The starting design was a 92-residue minibinder directed at an archaeal Roadblock/LAMTOR2 domain-containing protein.

Target: MVVSMGESTEEIIASIMDKIPEIEGIILFDADGNAIVSQTITQMRHAEIAKSAAAMIDVARKLSQSVDKGDASVTYVESEGGFTVVAFAGKKGLLAITGKDATNSLGLIMRNLKLVLSKIK

Starting binder: SQLEALKELIKEVEEVKKEYGLPDVPYEVEYDPESGRYKIILYVLKRQRARLSEKEFRRFLRKLWRLARKYNKYGLDVVVVKESDSDEEEEQ

Computed backbone of the complex, before any changes:
């Protein structure tokens, strides 16, 4: 696996956290809700978070298809304490957890999550 | 050695605590047999948390996160637990 000339998956995910200061955590997970790589600034229940994110992807895809917009690629939840932004492609999803001050960074965050997902194989 | 790296990490964690006005945040060191890693666990109390704005506290946490990455190769980690994180004691 390390024979690629690029960064490891863990390093790529960590670089997003370094680049975007509003991000408090990033979790890569599979379609079954298993956390593959997790980077968070406080202790979190990564497995429970990944399960919830996978369920959210499933519903987001059904909704997008039900309104004839095709397959979904990103969704987010705005909460009292901040945002949970989830991008997904194929059988993988990438989630970012942020504080309340990420409102103006959501577009940047979504674009970075999608880009990183395209590099992970 | 892992022990020497742990002593160095503790010193750096104490420096970060002082930088952010949190010298009195307690910690403990825990060994996780499943991962084979040692964790420095900081327990931030409500009164300590209140000393910092949300952005300042996040900068503190991010600095500890970067520090943990520096020592990851030695099997060491830093974890922060907040008093109000979904514990039953919060009812009172």
């Amino acid at each position: 696996m390390v024979v690629s000339m690029g960064e490891s998956t863990e390093e790529i995910i960590a670089s997003i956290m370094d680049k975007i200061p509003e991000i408090e955590g990033i979790i890569l997970f599979d379609a079954d809700g298993n956390a593959i790589v997790s980077q968070t600034i406080t202790q979190m229940r990564h497995a429970e978070i990944a399960k919830s994110a996978a369920a959210m992807i499933d519903v987001a895809r059904k909704l997008s298809q039900s309104v004839d917009k095709g397959d979904a690629s990103v969704t987010y939840v705005e909460s009292e304490g901040g945002f949970t932004v989830v991008a997904f492609a194929g059988k993988k999803g990438l989630l970012a957890i942020t504080g309340k001050d990420a409102t103006n960074s959501l577009g940047l965050i979504m674009r970075n999550l999608k880009l990183v997902l395209s590099k992970i194989k | 050695s892992q022990l020497e790296a742990l002593k160095e990490l503790i010193k750096e964690v104490e420096e970060v605590k002082k930088e952010y006005g949190l010298p009195d945040v307690p910690y403990e060191v825990e060994y996780d047999p499943e991962s084979g890693r040692y964790k420095i666990i900081l327990y931030v109390l409500k009164r300590q948390r209140a000393r910092l704005s949300e952005k300042e506290f996040r900068r503190f946490l991010r600095k500890l996160w970067r520090l943990a990455r520096k020592y990851n190769k030695y099997g060491l980690d830093v974890v922060v637990v907040k008093e109000s994180d979904s514990d039953e004691e919060e009812e009172q």

The binder rested on its third helix. Its K55 and R58 met the target's acidic D101, and R58 also paired with E24. L61 lay against target I41 and T42, while R62 hydrogen-bonded to the target's backbone. Further along, W65, R66 and R69 faced the target helix bearing A14, M17 and D18.

All structures and outcomes here are model predictions, untested by experiment. Each variant was compared with the parent sequence, the best design up to that point.

## Variant 1: positions 58 and 62

With R to L at position 58 and R to H at position 62, the binder was predicted to grip the target less tightly. R58 had formed salt bridges with target E24 and D101, and R62 had hydrogen-bonded to the backbone of M17, D18 and I23. No reliable pose emerged, but losing these long, positively charged donors was a plausible cause.

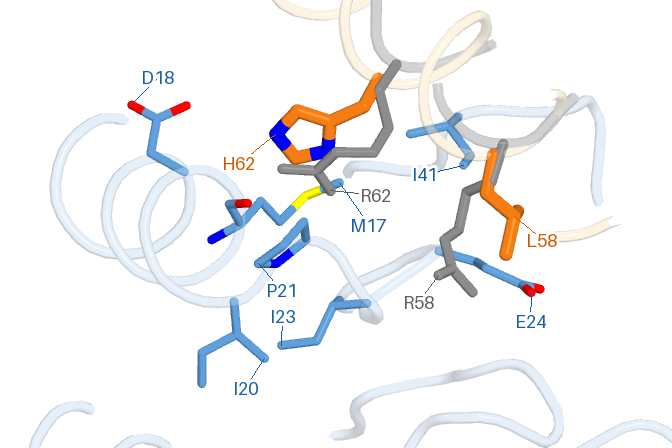
R to L at 58 and R to H at 62 near target M17, D18, P21 and E24, with old side chains gray, new ones orange and target residues blue. These views use one predicted model apiece and draw its polar contacts as dashes; a bond that most other predictions lack is treated as absent in the text.

## Variant 2: positions 66 and 80

If tested, R to K at position 66 with V to I at position 80 would be expected to come out level with the parent sequence. K66 only grazed target D18, where arginine had made a salt bridge, and binder R62 lost its bond to that residue's backbone. I80 gained a backbone hydrogen bond with target Q43, perhaps offsetting the losses.

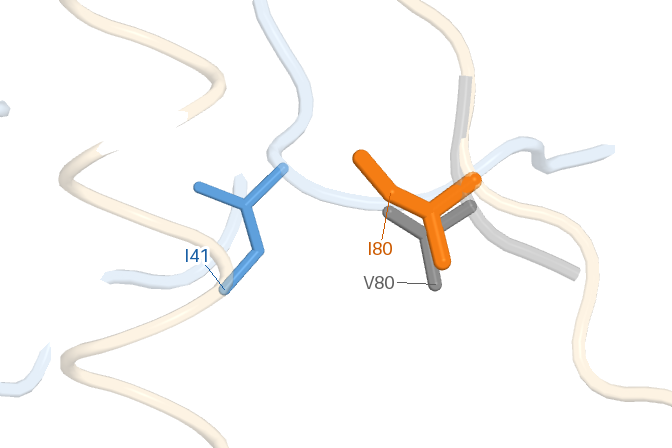
V to I at 80, near target I41.

## Variant 3: positions 58 and 69

Introducing R to L at position 58 and R to Y at position 69 lowered the predicted affinity. R69 had rested on target A14 and paired with D18. Neither replacement could form a salt bridge, which may have mattered on this acidic surface, though the variant could not be placed with confidence.

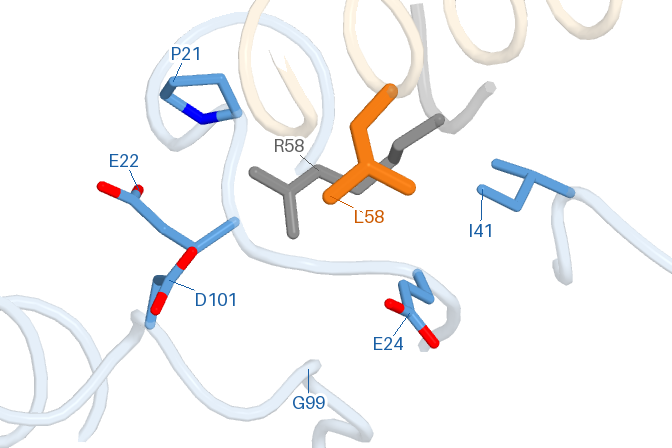
R to L at 58, near target P21, E24 and D101.

## Variant 4: positions 58, 65 and 79

The model suggested that R to Y at position 58, W to L at position 65 and V to N at position 79 together hindered recognition. W65 had covered target A14, M17, D18 and I41 and hydrogen-bonded to Q39. Leucine offered less surface and no side-chain donor, tyrosine lacked the charge of R58, and V79 had only brushed target Q43. With the pose uncertain, no single cause could be identified.

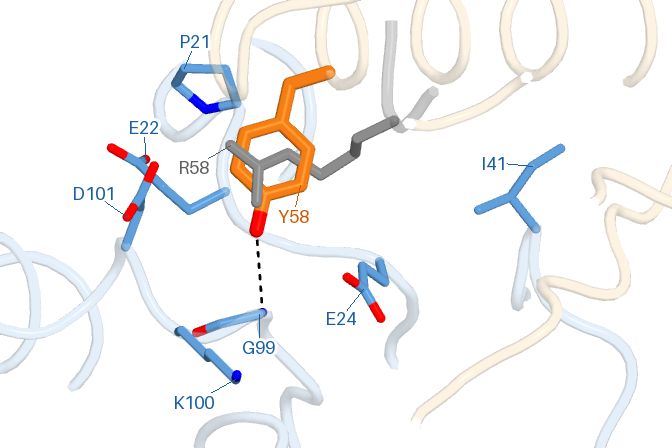
R to Y at 58, near target E22, E24 and D101.

## Variant 5: positions 69 and 81

The mutant with R to I at position 69 and V to M at position 81 looked like a step backward in the predictions. V81 had made only a glancing contact with target Q43, so losing the salt bridge from R69 to target D18 seemed the likelier cause. No dependable pose was available to check this.

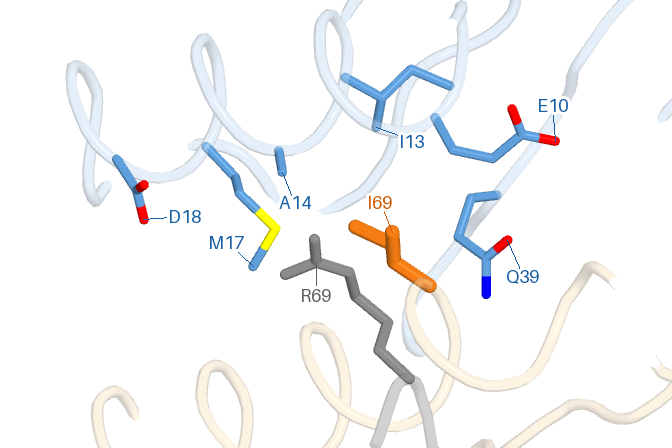
R to I at 69, near target A14 and D18.

## Variant 6: positions 61 and 62

The form carrying L to N at position 61 and R to F at position 62 was predicted to hold the target less tightly. Asparagine put a polar group where leucine had met target I41 and T42, and the phenylalanine ring could not donate hydrogen bonds to the target's backbone. Either might explain the result, as the binding arrangement was unresolved.

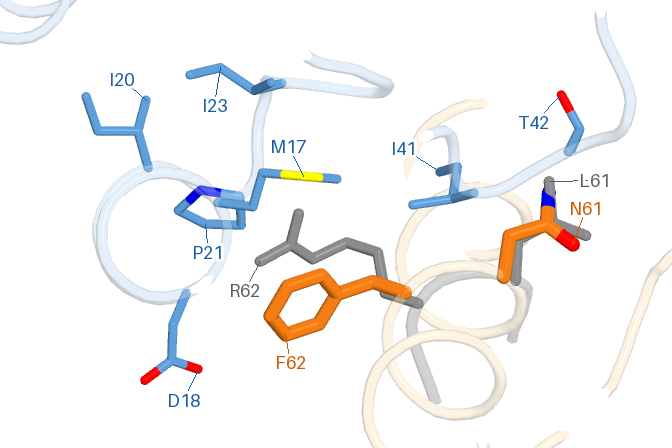
L to N at 61 and R to F at 62, near target M17, I23, I41 and T42.

## Variant 7: positions 62 and 69

R to I at position 62 with R to H at position 69 was expected to fall behind the parent sequence in a test. The pose was again uncertain. Isoleucine could not replace the backbone bonds of R62, and histidine, short and mostly neutral, was probably a poor partner for target D18.

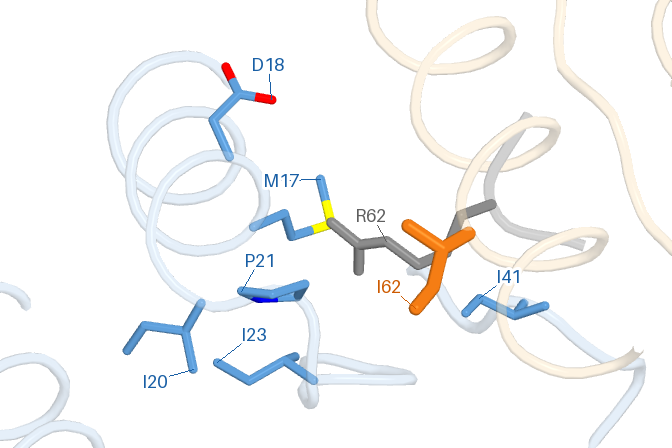
R to I at 62, near target M17, D18 and I23.

## Variant 8: positions 41, 62 and 91

Introducing I to S at position 41, R to K at position 62 and E to I at position 91 raised the predicted affinity, and all three were carried forward. K62 hydrogen-bonded to the backbone of target M17, I20, P21 and I23, keeping M17 and I23 from arginine's set and giving up D18. Its compact ammonium group may have suited this cluster of carbonyls. Binder positions 41 and 91 made no lasting target contact before or after, but their share could not be separated.

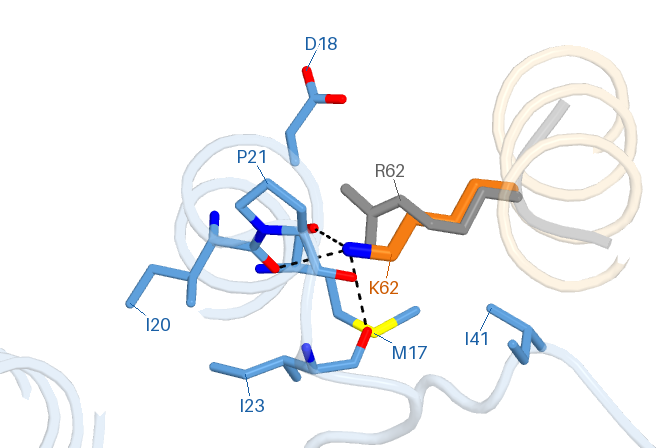
R to K at 62, near target M17, I20, P21 and I23.

## Variant 9: positions 61 and 66

The model suggested that L to K at position 61 with R to K at position 66 left recognition about the same. K61 still leaned on target I41, presumably through its hydrocarbon stem, and added a hydrogen bond to T42. Binder K62 gained contact with I41, and V79 and V80 engaged target Q43. K66, however, gave up the salt bridge to target D18, so gains and losses may have cancelled.

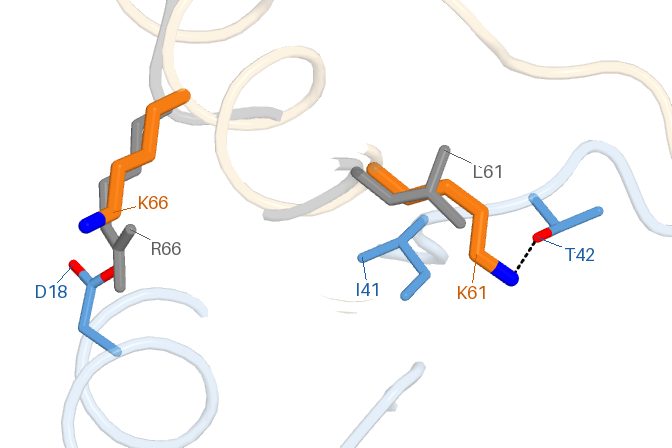
L to K at 61 and R to K at 66, near target D18, I41 and T42.

## Variant 10: positions 39 and 61

The mutant with K to E at position 39 and L to V at position 61 looked like a large step backward in the model. Binder K39 had scarcely reached target Q43, while L61 had lain on target I41. Valine branches close to the backbone and is less comfortable in a helix, and glutamate reversed a charge. Without a trustworthy pose, both remained suspects.

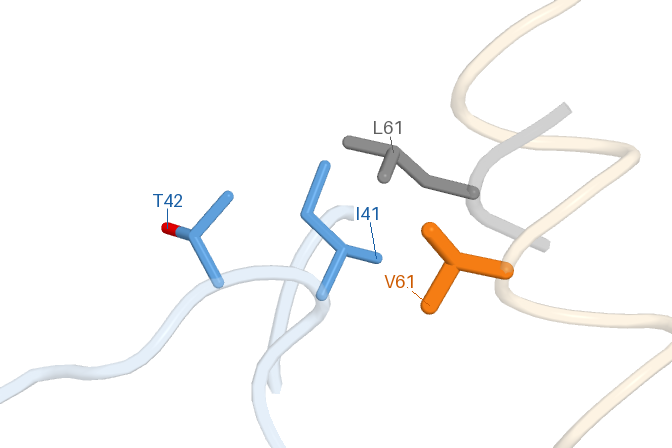
L to V at 61, near target I41 and T42.

## Variant 11: positions 61 and 72

The form with L to A at position 61 and N to S at position 72 was predicted to grip far more tightly, and it became the parent sequence. A61 still touched target I41, binder R58 and K62 now joined it there, and F57 settled against target T42. The smaller side chain may have let the helix sit closer. Position 72 had no stable target contact in either form, although an indirect effect was possible.

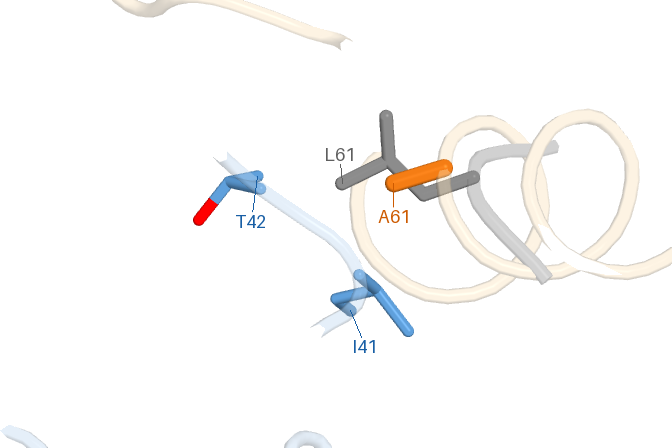
L to A at 61, near target I41 and T42.

## Variant 12: positions 55 and 61

If tested, K to Y at position 55 with A to Y at position 61 would be expected to trail the parent sequence by a wide margin. The variant had no convincing pose. A large ring probably could not fit where alanine had met target I41, and Y55 also removed a positive charge beside target D101.

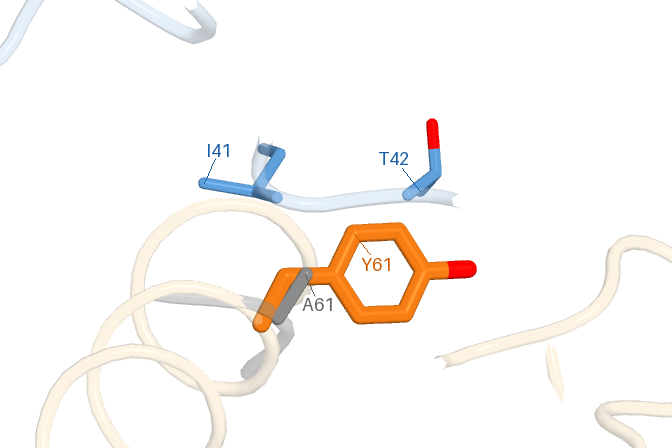
A to Y at 61, near target I41 and T42.

## Variant 13: positions 61 and 66

Introducing A to L at position 61 and R to K at position 66 sharply lowered the predicted affinity. K66 kept the salt bridge to target D18, and L61 still touched I41. However, binder F57, R58 and V79 lost their packing on target T42, I41 and Q43, respectively. Since K66 had appeared in two neutral variants, the likelier cause was leucine propping the helix away.

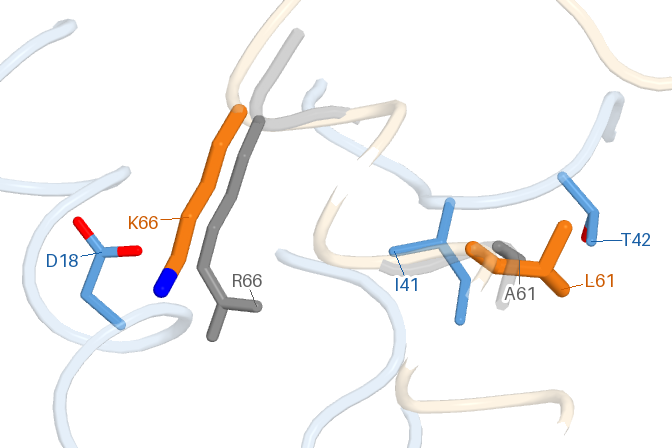
A to L at 61 and R to K at 66, near target D18, I41 and T42.

## Variant 14: positions 9 and 83

The model suggested that L to A at position 9 with E to L at position 83 enhanced recognition, and both were kept. Neither position, in the binder's first helix and a loop respectively, touched the target consistently before or after. The contacts did not explain the gain.

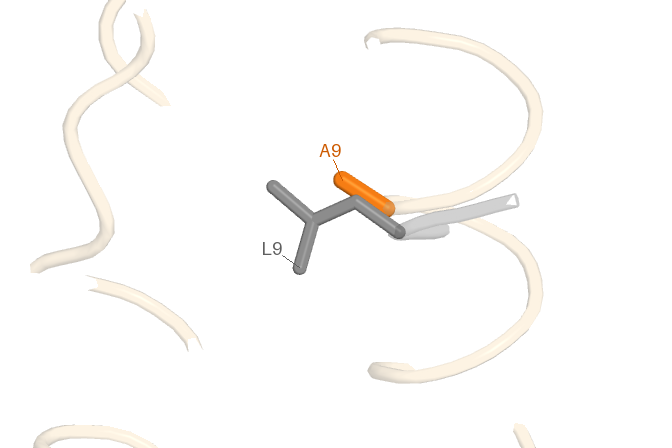
L to A at 9, with no target residue close enough to draw.

## Variant 15: positions 54 and 61

The mutant with E to D at position 54 and A to T at position 61 looked like a major setback in the predictions. E54 had formed a salt bridge with target K100, which the shorter aspartate hardly reached. T61 touched target I41 and T42, but binder R58 lost its packing on I41. Both shortened reach and crowding by the branched threonine may have contributed.

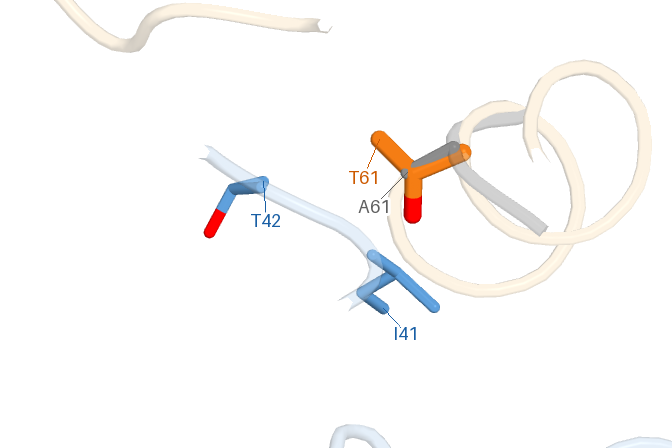
A to T at 61, near target I41 and T42.

## Variant 16: positions 58, 65 and 81

With R to Q at position 58, W to R at position 65 and V to Y at position 81, the binder was predicted to grip far less tightly. Q58 hydrogen-bonded to target E24 but lost the salt bridges and the bond to the P21 backbone. R65 still bonded to target Q39 and gained a salt bridge with D18, yet no longer covered A14. Y81 stayed on target Q43. Binder E54 gained contacts with target G99 and K100 but came near the like-charged D101. The new contacts apparently could not repay the losses.

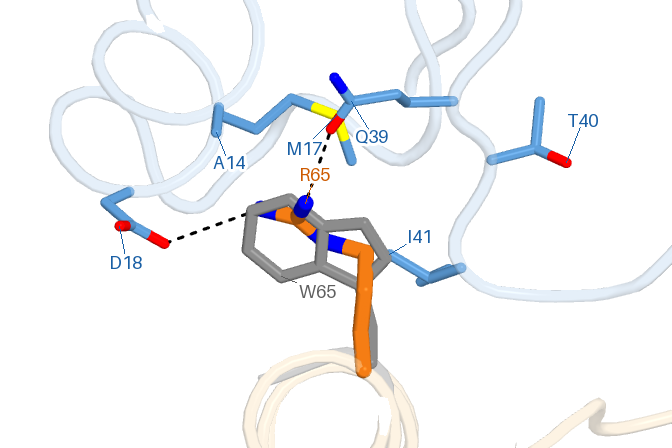
W to R at 65, near target A14, M17, D18 and Q39.

## Variant 17: positions 5 and 30

A to K at position 5 with E to K at position 30 was expected to test level with the parent sequence. These sites, in the binder's first helix and first strand, had no persistent target contact in either form. Positive charge added away from the interface seemed to offer little.

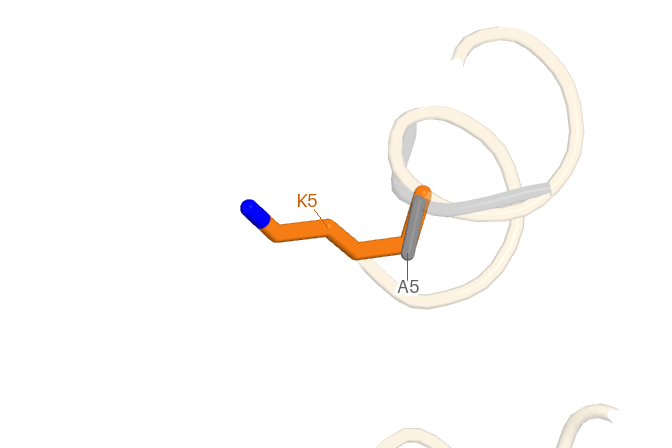
A to K at 5, with no target residue close enough to draw.

## Variant 18: positions 57 and 61

Introducing F to I at position 57 and A to G at position 61 greatly lowered the predicted affinity. I57 lost the contact that phenylalanine had made with target T42. G61 only skimmed target I41, and binder R58 and K62 lost their packing there too. Glycine may have left a gap or loosened the helix, though its effect was not isolated.

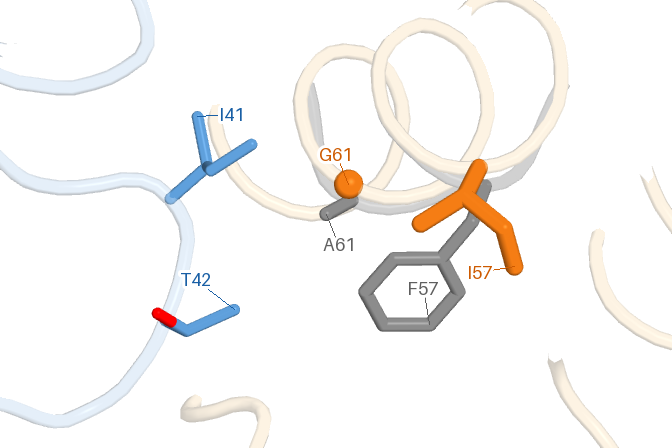
F to I at 57 and A to G at 61, near target I41 and T42.

## What the target favored

The best design was variant 14, which combined the mutations of variants 8, 11 and 14. It was predicted to bind far better than the start, with a confidently modelled interface.

Final binder: SQLEALKEAIKEVEEVKKEYGLPDVPYEVEYDPESGRYKISLYVLKRQRARLSEKEFRRFAKKLWRLARKYSKYGLDVVVVKLSDSDEEEIQ

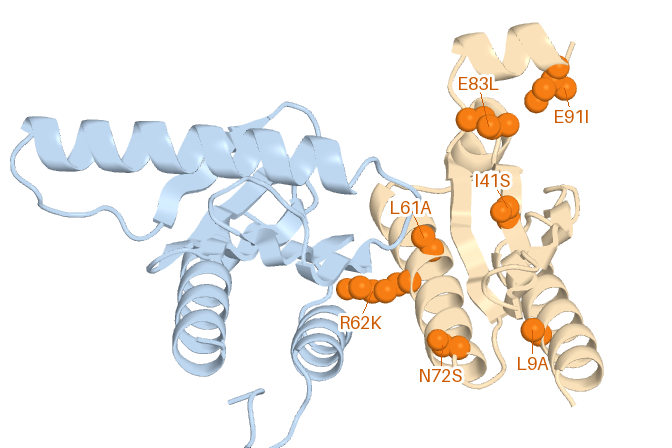
The final complex, with the target pale blue, the binder pale orange and side chains that differ from the start as orange spheres.

Because mutations always came in groups, the preferences at each position are inferences. The predictions favored a third helix seated closely on target I41, with alanine at binder position 61 and an aromatic F57 against T42. They favored arginine at 58 for target E24 and D101, lysine at 62 for the backbone carbonyls from M17 to I23, and tryptophan at 65 across A14, M17 and I41.

Around this core, the favored design kept binder E54 and K55 beside target K100 and D101, R66 and R69 beside D18 and A14, and strand residues 79 to 82 along T42 and Q43. Lysine appeared tolerable at 66. The predictions argued against bulky or branched residues or glycine at 61, uncharged replacements at 58, 62 or 69, a shorter acid at 54, and giving up the rings at 57 and 65.